# Changing a minibinder against a Thermaceae DUF4160 protein

The surface this minibinder covers, on a DUF4160 domain-containing protein from Thermaceae, consists of an extended stretch of strand and loop beside a helix. The binder, 67 residues long, meets it mainly with its first and third helices.

Target sequence: MPSRRIGGLRVWIYFNDHRPPHVHVQIGNSEVVFSLSVDGEPIGIREIRGNVKNGEVVRALEMVRQNNDSLLEWWREIHGDC

Starting binder: MSEDFNAKVFLKILKSGNREEAKRYMKEAREKLKKEGDEEELRLFEALMKTMTESGGMAEVFEEMME

Predicted starting complex, target first:
Amino acid sequence: MPSRRIGGLRVWIYFNDHRPPHVHVQIGNSEVVFSLSVDGEPIGIREIRGNVKNGEVVRALEMVRQNNDSLLEWWREIHGDC
Amino acid sequence: MSEDFNAKVFLKILKSGNREEAKRYMKEAREKLKKEGDEEELRLFEALMKTMTESGGMAEVFEEMME
């Protein structure tokens, strides 16, 4: 499971998932799964595991929004079974 | 009865497709935050709700809640 630290947050992408592009962000002992923006669609929250504060989720969302293009490139690098 | 917003609970409501429950939950949480007077928490709440409802196909429900 590859991971990177971006903006002080641990982010990872699972190798075996072909659903719409999404990333996992660690928030303390919790995790939020974001869908990436493709074709003008807004970034979304697919799943929340654990308890998170609004400010923590917004911080992670801002990081994902700022890095959306590079995260999409990373998603494509990982999912090579086309 | 929880008076505090919980994003995990709200996500479940959005996935259920229940527009009226989503609207009510947001309105109640928003009114509580306005009453408490914490402008920064209110701003964070509204930004989060906008994102979650837009991605959940309920952008109109967010706009109605804000009215």
């Amino acid at each position: 499971m590859p991971s990177r630290r971006i903006g002080g947050l641990r982010v990872w992408i699972y190798f075996n998932d072909h659903r719409p592009p999404h990333v996992h962000v660690q928030i303390g002992n919790s995790e939020v799964v974001f869908s990436l923006s493709v074709d003008g669609e807004p970034i979304g929250i697919r799943e929340i595991r654990g308890n998170v504060k609004n400010g923590e989720v917004v911080r992670a969302l801002e990081m994902v929004r700022q890095n959306n293009d590079s995260l999409l490139e990373w998603w494509r690098e990982i999912h090579g079974d086309c | 009865m929880s008076e505090d917003f919980n994003a995990k609970v709200f996500l479940k409501i959005l996935k259920s497709g229940n527009r009226e429950e989503a609207k009510r939950y947001m309105k109640e949480a928003r009114e509580k935050l306005k009453k408490e007077g914490d402008e920064e928490e209110l701003r964070l709440f509204e930004a989060l709700m906008k994102t979650m409802t837009e991605s959940g196909g309920m952008a109109e429900v967010f706009e109605e809640m804000m009215e």

Nothing here is measured: the structures are computed, and the effect of each change is inferred from how a prediction rates the interface. Each variant is compared with the template, the best design so far. All changes are in the binder, and target residues are identified as such.

## Asparagine in place of Leu44

Leu44, in the third helix, rests against the target's Gly55 and Val58. What does a polar side chain do here?

The modelled interface improves, and this variant becomes the template. Asn44 lies against the target's Asn54 and Gly55, where a compact amide may suit the polar surroundings better than leucine.

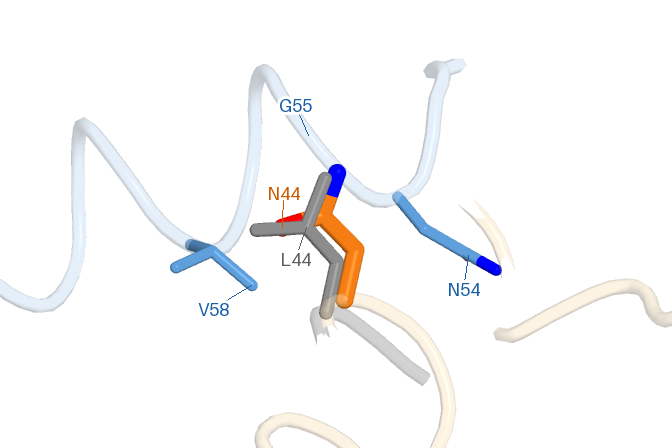
Asparagine in place of Leu44 beside the target's Asn54, Gly55 and Val58, with the old side chain gray, the new one orange and target residues blue. Dashes in these pictures mark polar contacts in a single prediction; the text follows the consensus of the predictions, so the two can differ.

## Leucine in place of Glu54

The binder's Glu54, in the third helix, grazes the target's Pro42. How does a hydrophobic replacement fare?

It is predicted to be neutral, so glutamate stays. Leucine does settle against the proline, but this peripheral contact apparently adds little.

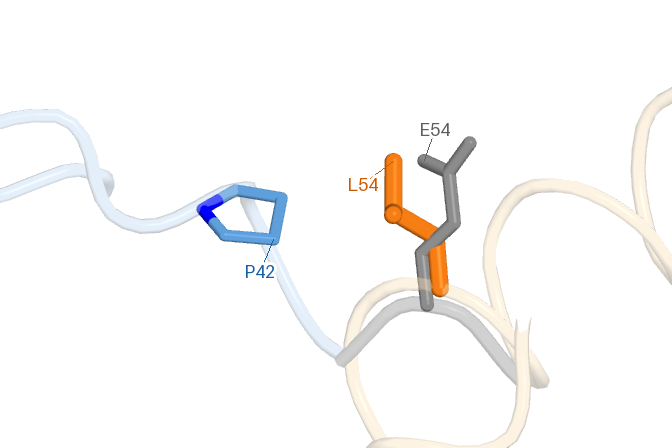
Leucine in place of Glu54, with the target's Pro42.

## Asparagine in place of Ser2, isoleucine in place of Lys34

Neither Ser2, in the opening loop, nor Lys34, in the second helix, keeps contact with the target. What follows from changing both?

The prediction hardly moves, and neither change is kept. Both new residues stay off the target, although the binder's Glu41 gains a hydrogen bond to the target's Asn54.

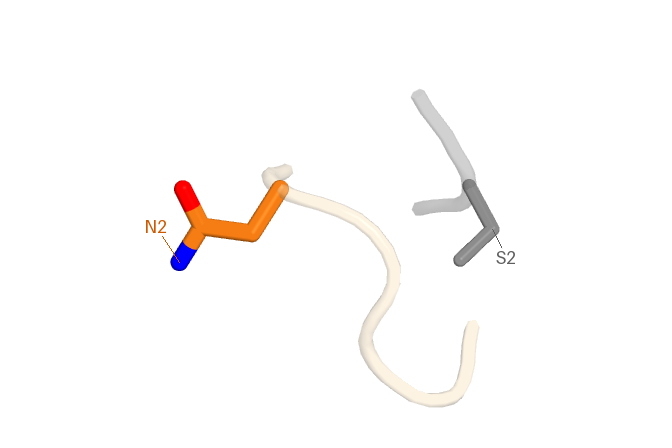
Asparagine in place of Ser2, with the old binder overlaid on the new pose and no target residue near enough to draw.

## Arginine in place of Lys50

Lys50 belongs to the third helix but has no lasting target contact. Does the kind of positive side chain matter?

The calculation shows no real preference, and lysine remains. Arginine does not engage the target either.

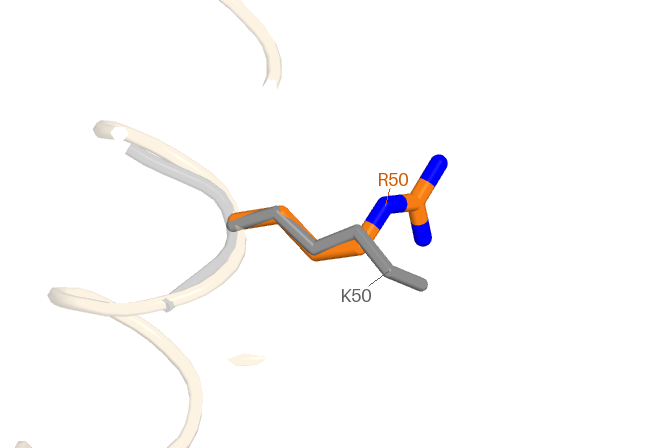
Arginine in place of Lys50, with no target residue in drawing range.

## Methionine in place of Ser55

Ser55, in the third helix, brushes the target from Pro42 through Ile45. What happens with a longer side chain?

This variant comes out behind in the prediction and is dropped. Methionine lies against the target's Gly44 and Ile45, but may crowd a spot where the helix runs close to the strand.

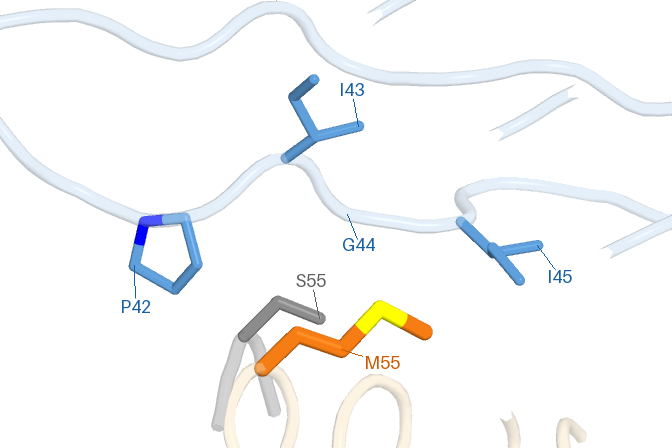
Methionine in place of Ser55, with the target's Pro42, Ile43, Gly44 and Ile45.

## Tyrosine in place of Asp4, threonine in place of Ala47

Asp4, in the opening loop, and Ala47, in the third helix, both lack steady target contacts. How do larger residues perform?

The pair is favored by the calculation, and both enter the template. Tyr4 stays clear of the target, while Thr47 and Leu48 now meet the target's Val58 and Asn44 leaves its Gly55. Hydrogen bonds form from Phe5's backbone to the target's Asn54, and from Lys8 to the backbone of the target's Gly50. Better coverage of the valine may help, but the two changes cannot be credited separately.

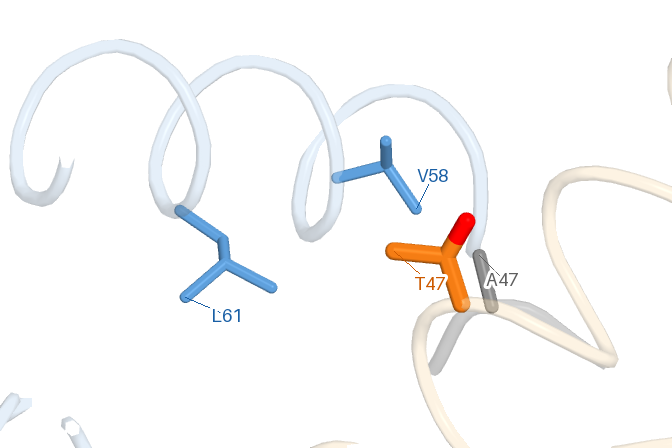
Threonine in place of Ala47, with the target's Val58 and Leu61.

## Serine in place of Glu28

Glu28 sits in the second helix, off the interface. Does its charge matter?

Removing it is predicted to be neutral, and the template stands. Serine is likewise out of contact.

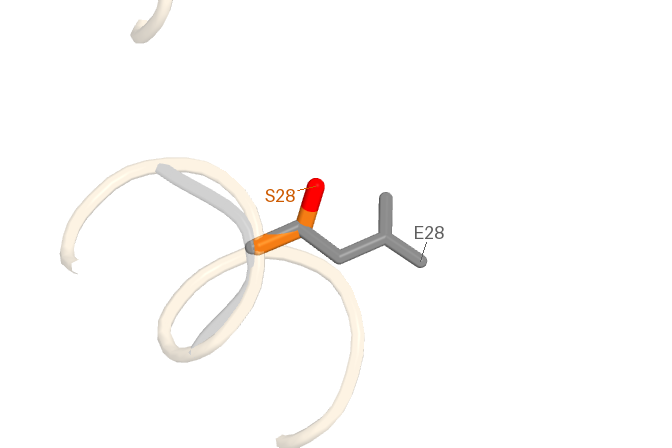
Serine in place of Glu28, with no target residue close enough to show.

## Isoleucine in place of Lys34

Lys34 still has no steady target contact. What does isoleucine do alone, on the present template?

It comes out ahead in the prediction and is carried forward. Ile34 stays off the target, yet Glu41 and the backbone of Ala7 gain hydrogen bonds to the target's Asn54. The effect is presumably indirect, and the earlier neutral pairing suggests that it depends on the rest of the sequence.

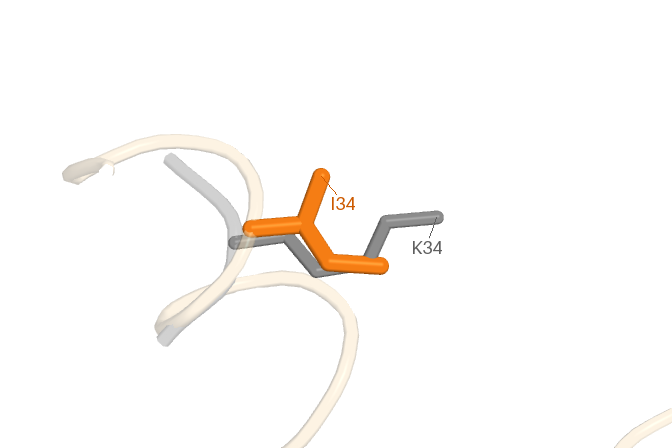
Isoleucine in place of Lys34, with no target residue near enough to draw.

## Phenylalanine in place of Asn44

Asn44 now leans on the target's Val58. How does an aromatic ring compare?

The modelled interface deteriorates, so asparagine stays. Phenylalanine spans the target's Asn54, Gly55 and Val58, but Ala7's backbone loses its hydrogen bond to that asparagine. Together with the leucine result, this suggests that hydrophobic bulk fits poorly here.

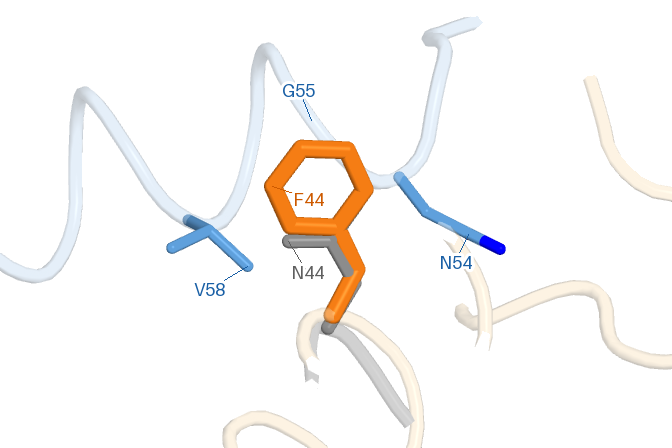
Phenylalanine in place of Asn44, with the target's Asn54, Gly55 and Val58.

## Alanine in place of Glu21, methionine in place of Phe45

Neither Glu21, in the second helix, nor Phe45, in the third, steadily touches the target. What comes of replacing them?

The variant finishes level in the prediction and is set aside. Neither replacement reaches the target. Around the target's Asn54, Asn44 gains contact while Phe5's packing and Ala7's hydrogen bond disappear.

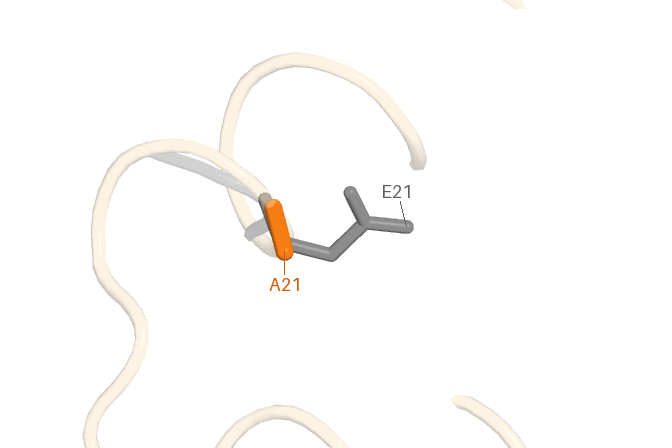
Alanine in place of Glu21, with no target residue in drawing range.

## Tyrosine in place of Glu3, histidine in place of Ala7

Glu3, in the opening loop, has no steady contact, while Ala7, in the first helix, bonds through its backbone to the target's Asn54. How are rings received here?

They are strongly disfavored by the calculation, and both are discarded. Tyr3 stays off the target. His7 meets the target's Ile48 and hydrogen-bonds to its Asn54, but Lys8 and Phe5 lose their respective holds on those residues, even as Asn44 gains contact. Histidine may displace its neighbors, though tyrosine could share responsibility.

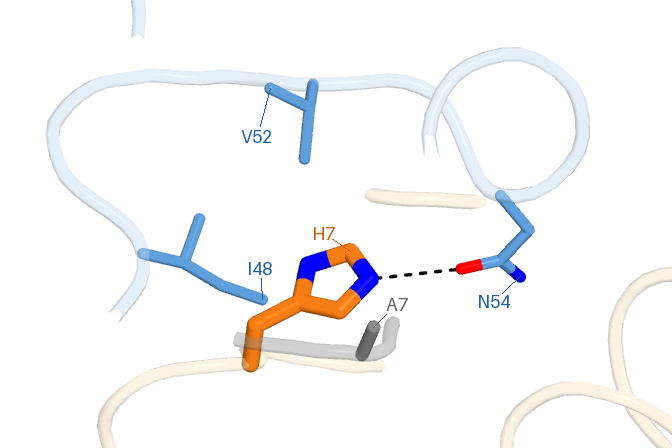
Histidine in place of Ala7, with the target's Ile48, Val52 and Asn54.

## Glutamine in place of Lys15

Lys15, in the first helix, hydrogen-bonds to the backbone of the target's Arg46. How does an uncharged donor compare?

The change is predicted to be deleterious, and lysine is retained. Glutamine bonds to the same backbone, so the contacts do not explain the result. Lysine's charge or reach may matter.

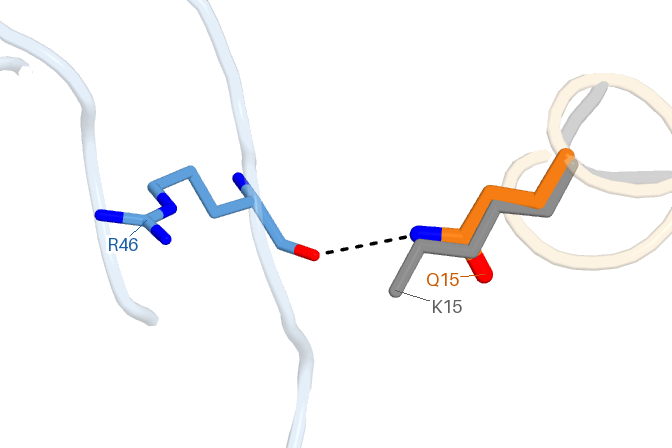
Glutamine in place of Lys15, with the target's Arg46.

## Serine in place of Asn6

Asn6, in the opening loop, skims the target's Val52 and Asn54. What does shortening it do?

The modelled interface holds steady, and the template is unchanged. Serine only grazes the target's Asn54, suggesting that the original side chain contributes little.

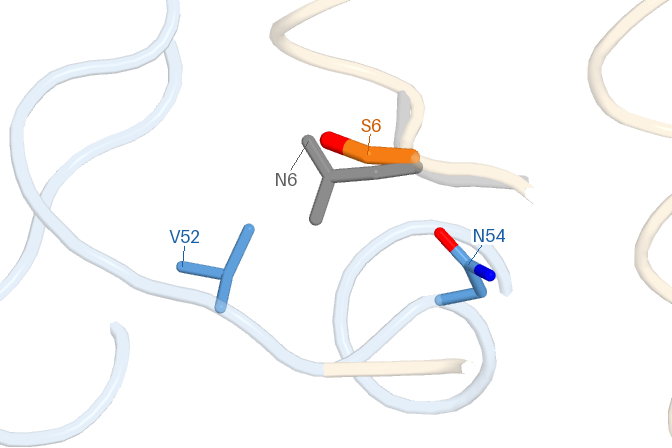
Serine in place of Asn6, with the target's Val52 and Asn54.

## Histidine in place of Asn6, isoleucine in place of Thr51

Asn6 touches the target only lightly, while Thr51, in the third helix, rests on the target's Leu61 and hydrogen-bonds to its Arg65. How does this pair fare?

It falls behind in the prediction and is not kept. His6 grazes the target's Asn54, which Asn44 now meets. Ile51 keeps the leucine contact but has no hydroxyl to bond with the arginine, a plausible cost that cannot be separated from the histidine's effect.

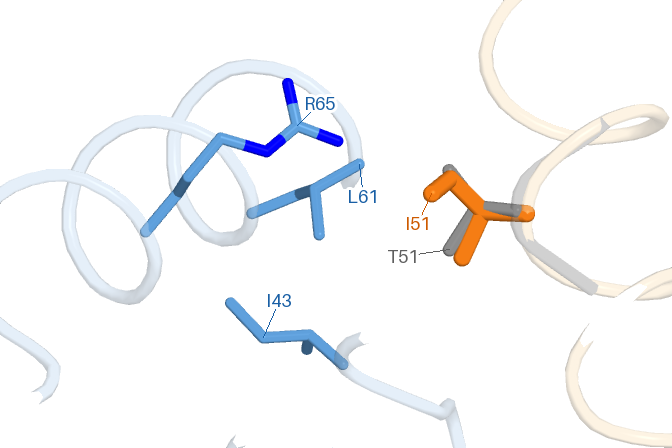
Isoleucine in place of Thr51, with the target's Ile43, Leu61 and Arg65.

## Aspartate in place of Asn18

Asn18 lies in a loop without lasting target contact. Does a negative charge register?

The calculation is essentially indifferent, so asparagine stays. Aspartate also remains off the interface.

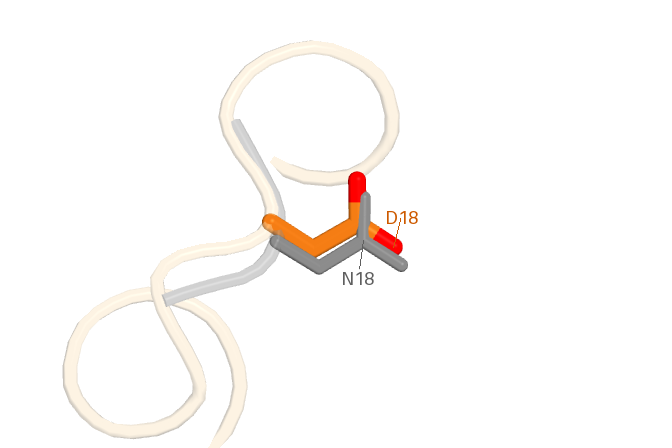
Aspartate in place of Asn18, with no target residue close enough to show.

## Phenylalanine in place of Asn6, valine in place of Leu11

Asn6 skims the target's Val52 and Asn54, and Leu11, in the first helix, lies against its Glu47. What if one grows and the other shrinks?

The modelled interface deteriorates sharply, and neither change is adopted. Phe6 merely brushes the target's Asn54, and Val11 its Arg46 and Glu47. Phe5 and Ala7 lose their contacts with that asparagine, although Asn44 gains one. Valine may be too short, the ring may disturb the loop, or both.

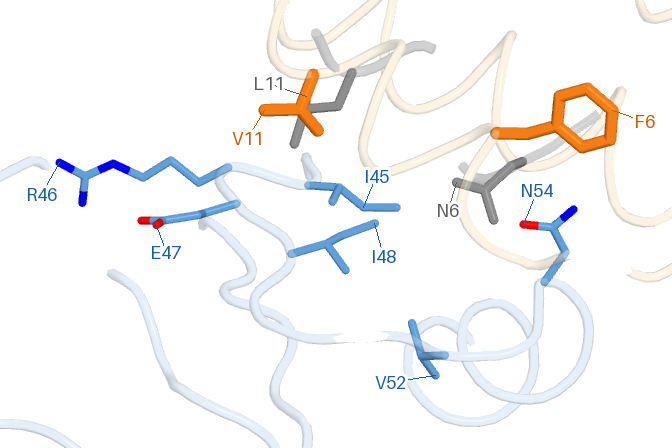
Valine in place of Leu11 and phenylalanine in place of Asn6, with the target's Ile45, Arg46, Glu47, Ile48, Val52 and Asn54.

## Alanine in place of Met49

Met49, in the third helix, makes no steady target contact. What does trimming it do?

The change is predicted to be neutral and is left out. Alanine stays off the target, while Asn44 gains packing against the target's Asn54 and Phe5 loses it.

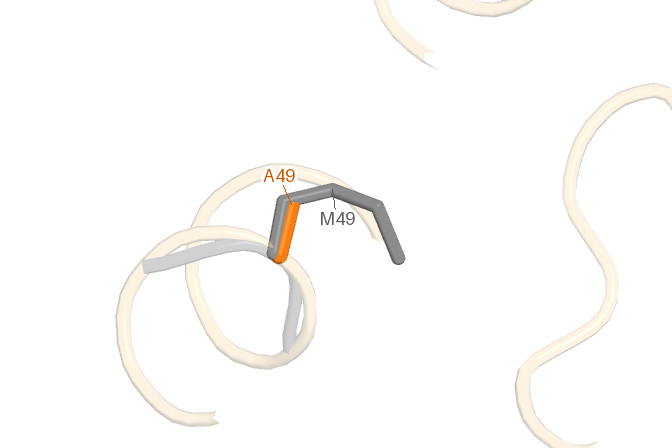
Alanine in place of Met49, with no target residue near enough to draw.

## The resulting design

The best design carries Tyr4, Ile34, Asn44 and Thr47. It comes out far ahead of the starting binder in the prediction, and its interface is modelled with confidence.

Final binder: MSEYFNAKVFLKILKSGNREEAKRYMKEAREKLIKEGDEEELRNFETLMKTMTESGGMAEVFEEMME

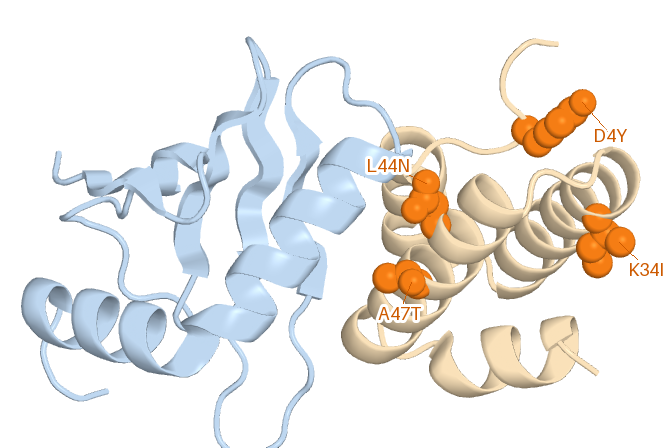
The whole final complex, with the target pale blue, the binder pale orange and side chains that differ from the start as orange spheres.

## What this target wants

On the target's helix, the predictions favor surrounding Asn54 with hydrogen bonds, supplied here by Glu41 and the backbones of Phe5 and Ala7. Leu48 provides hydrophobic cover for the target's Val57 and Val58, joined at Val58 by Thr47. Binder position 44 does better with compact, polar asparagine than with leucine or phenylalanine. Threonine at position 51 serves both the target's nonpolar Leu61 and its charged Arg65.

Along the target's strand, the favored design sets Met52 against Ile45, Leu11 against Glu47 and Lys8 against Ile48. Lys8 and Lys15 also bond to the target's backbone, with lysine preferred to glutamine at position 15. Away from the interface, most changes are predicted to be neutral, though isoleucine at position 34 is favored in this context.

The predictions discourage bulky residues at binder positions 44 and 55. Rings at 6 or 7, a shorter residue at 11 and loss of the hydroxyl at 51 also warrant caution, though each was seen only alongside another change.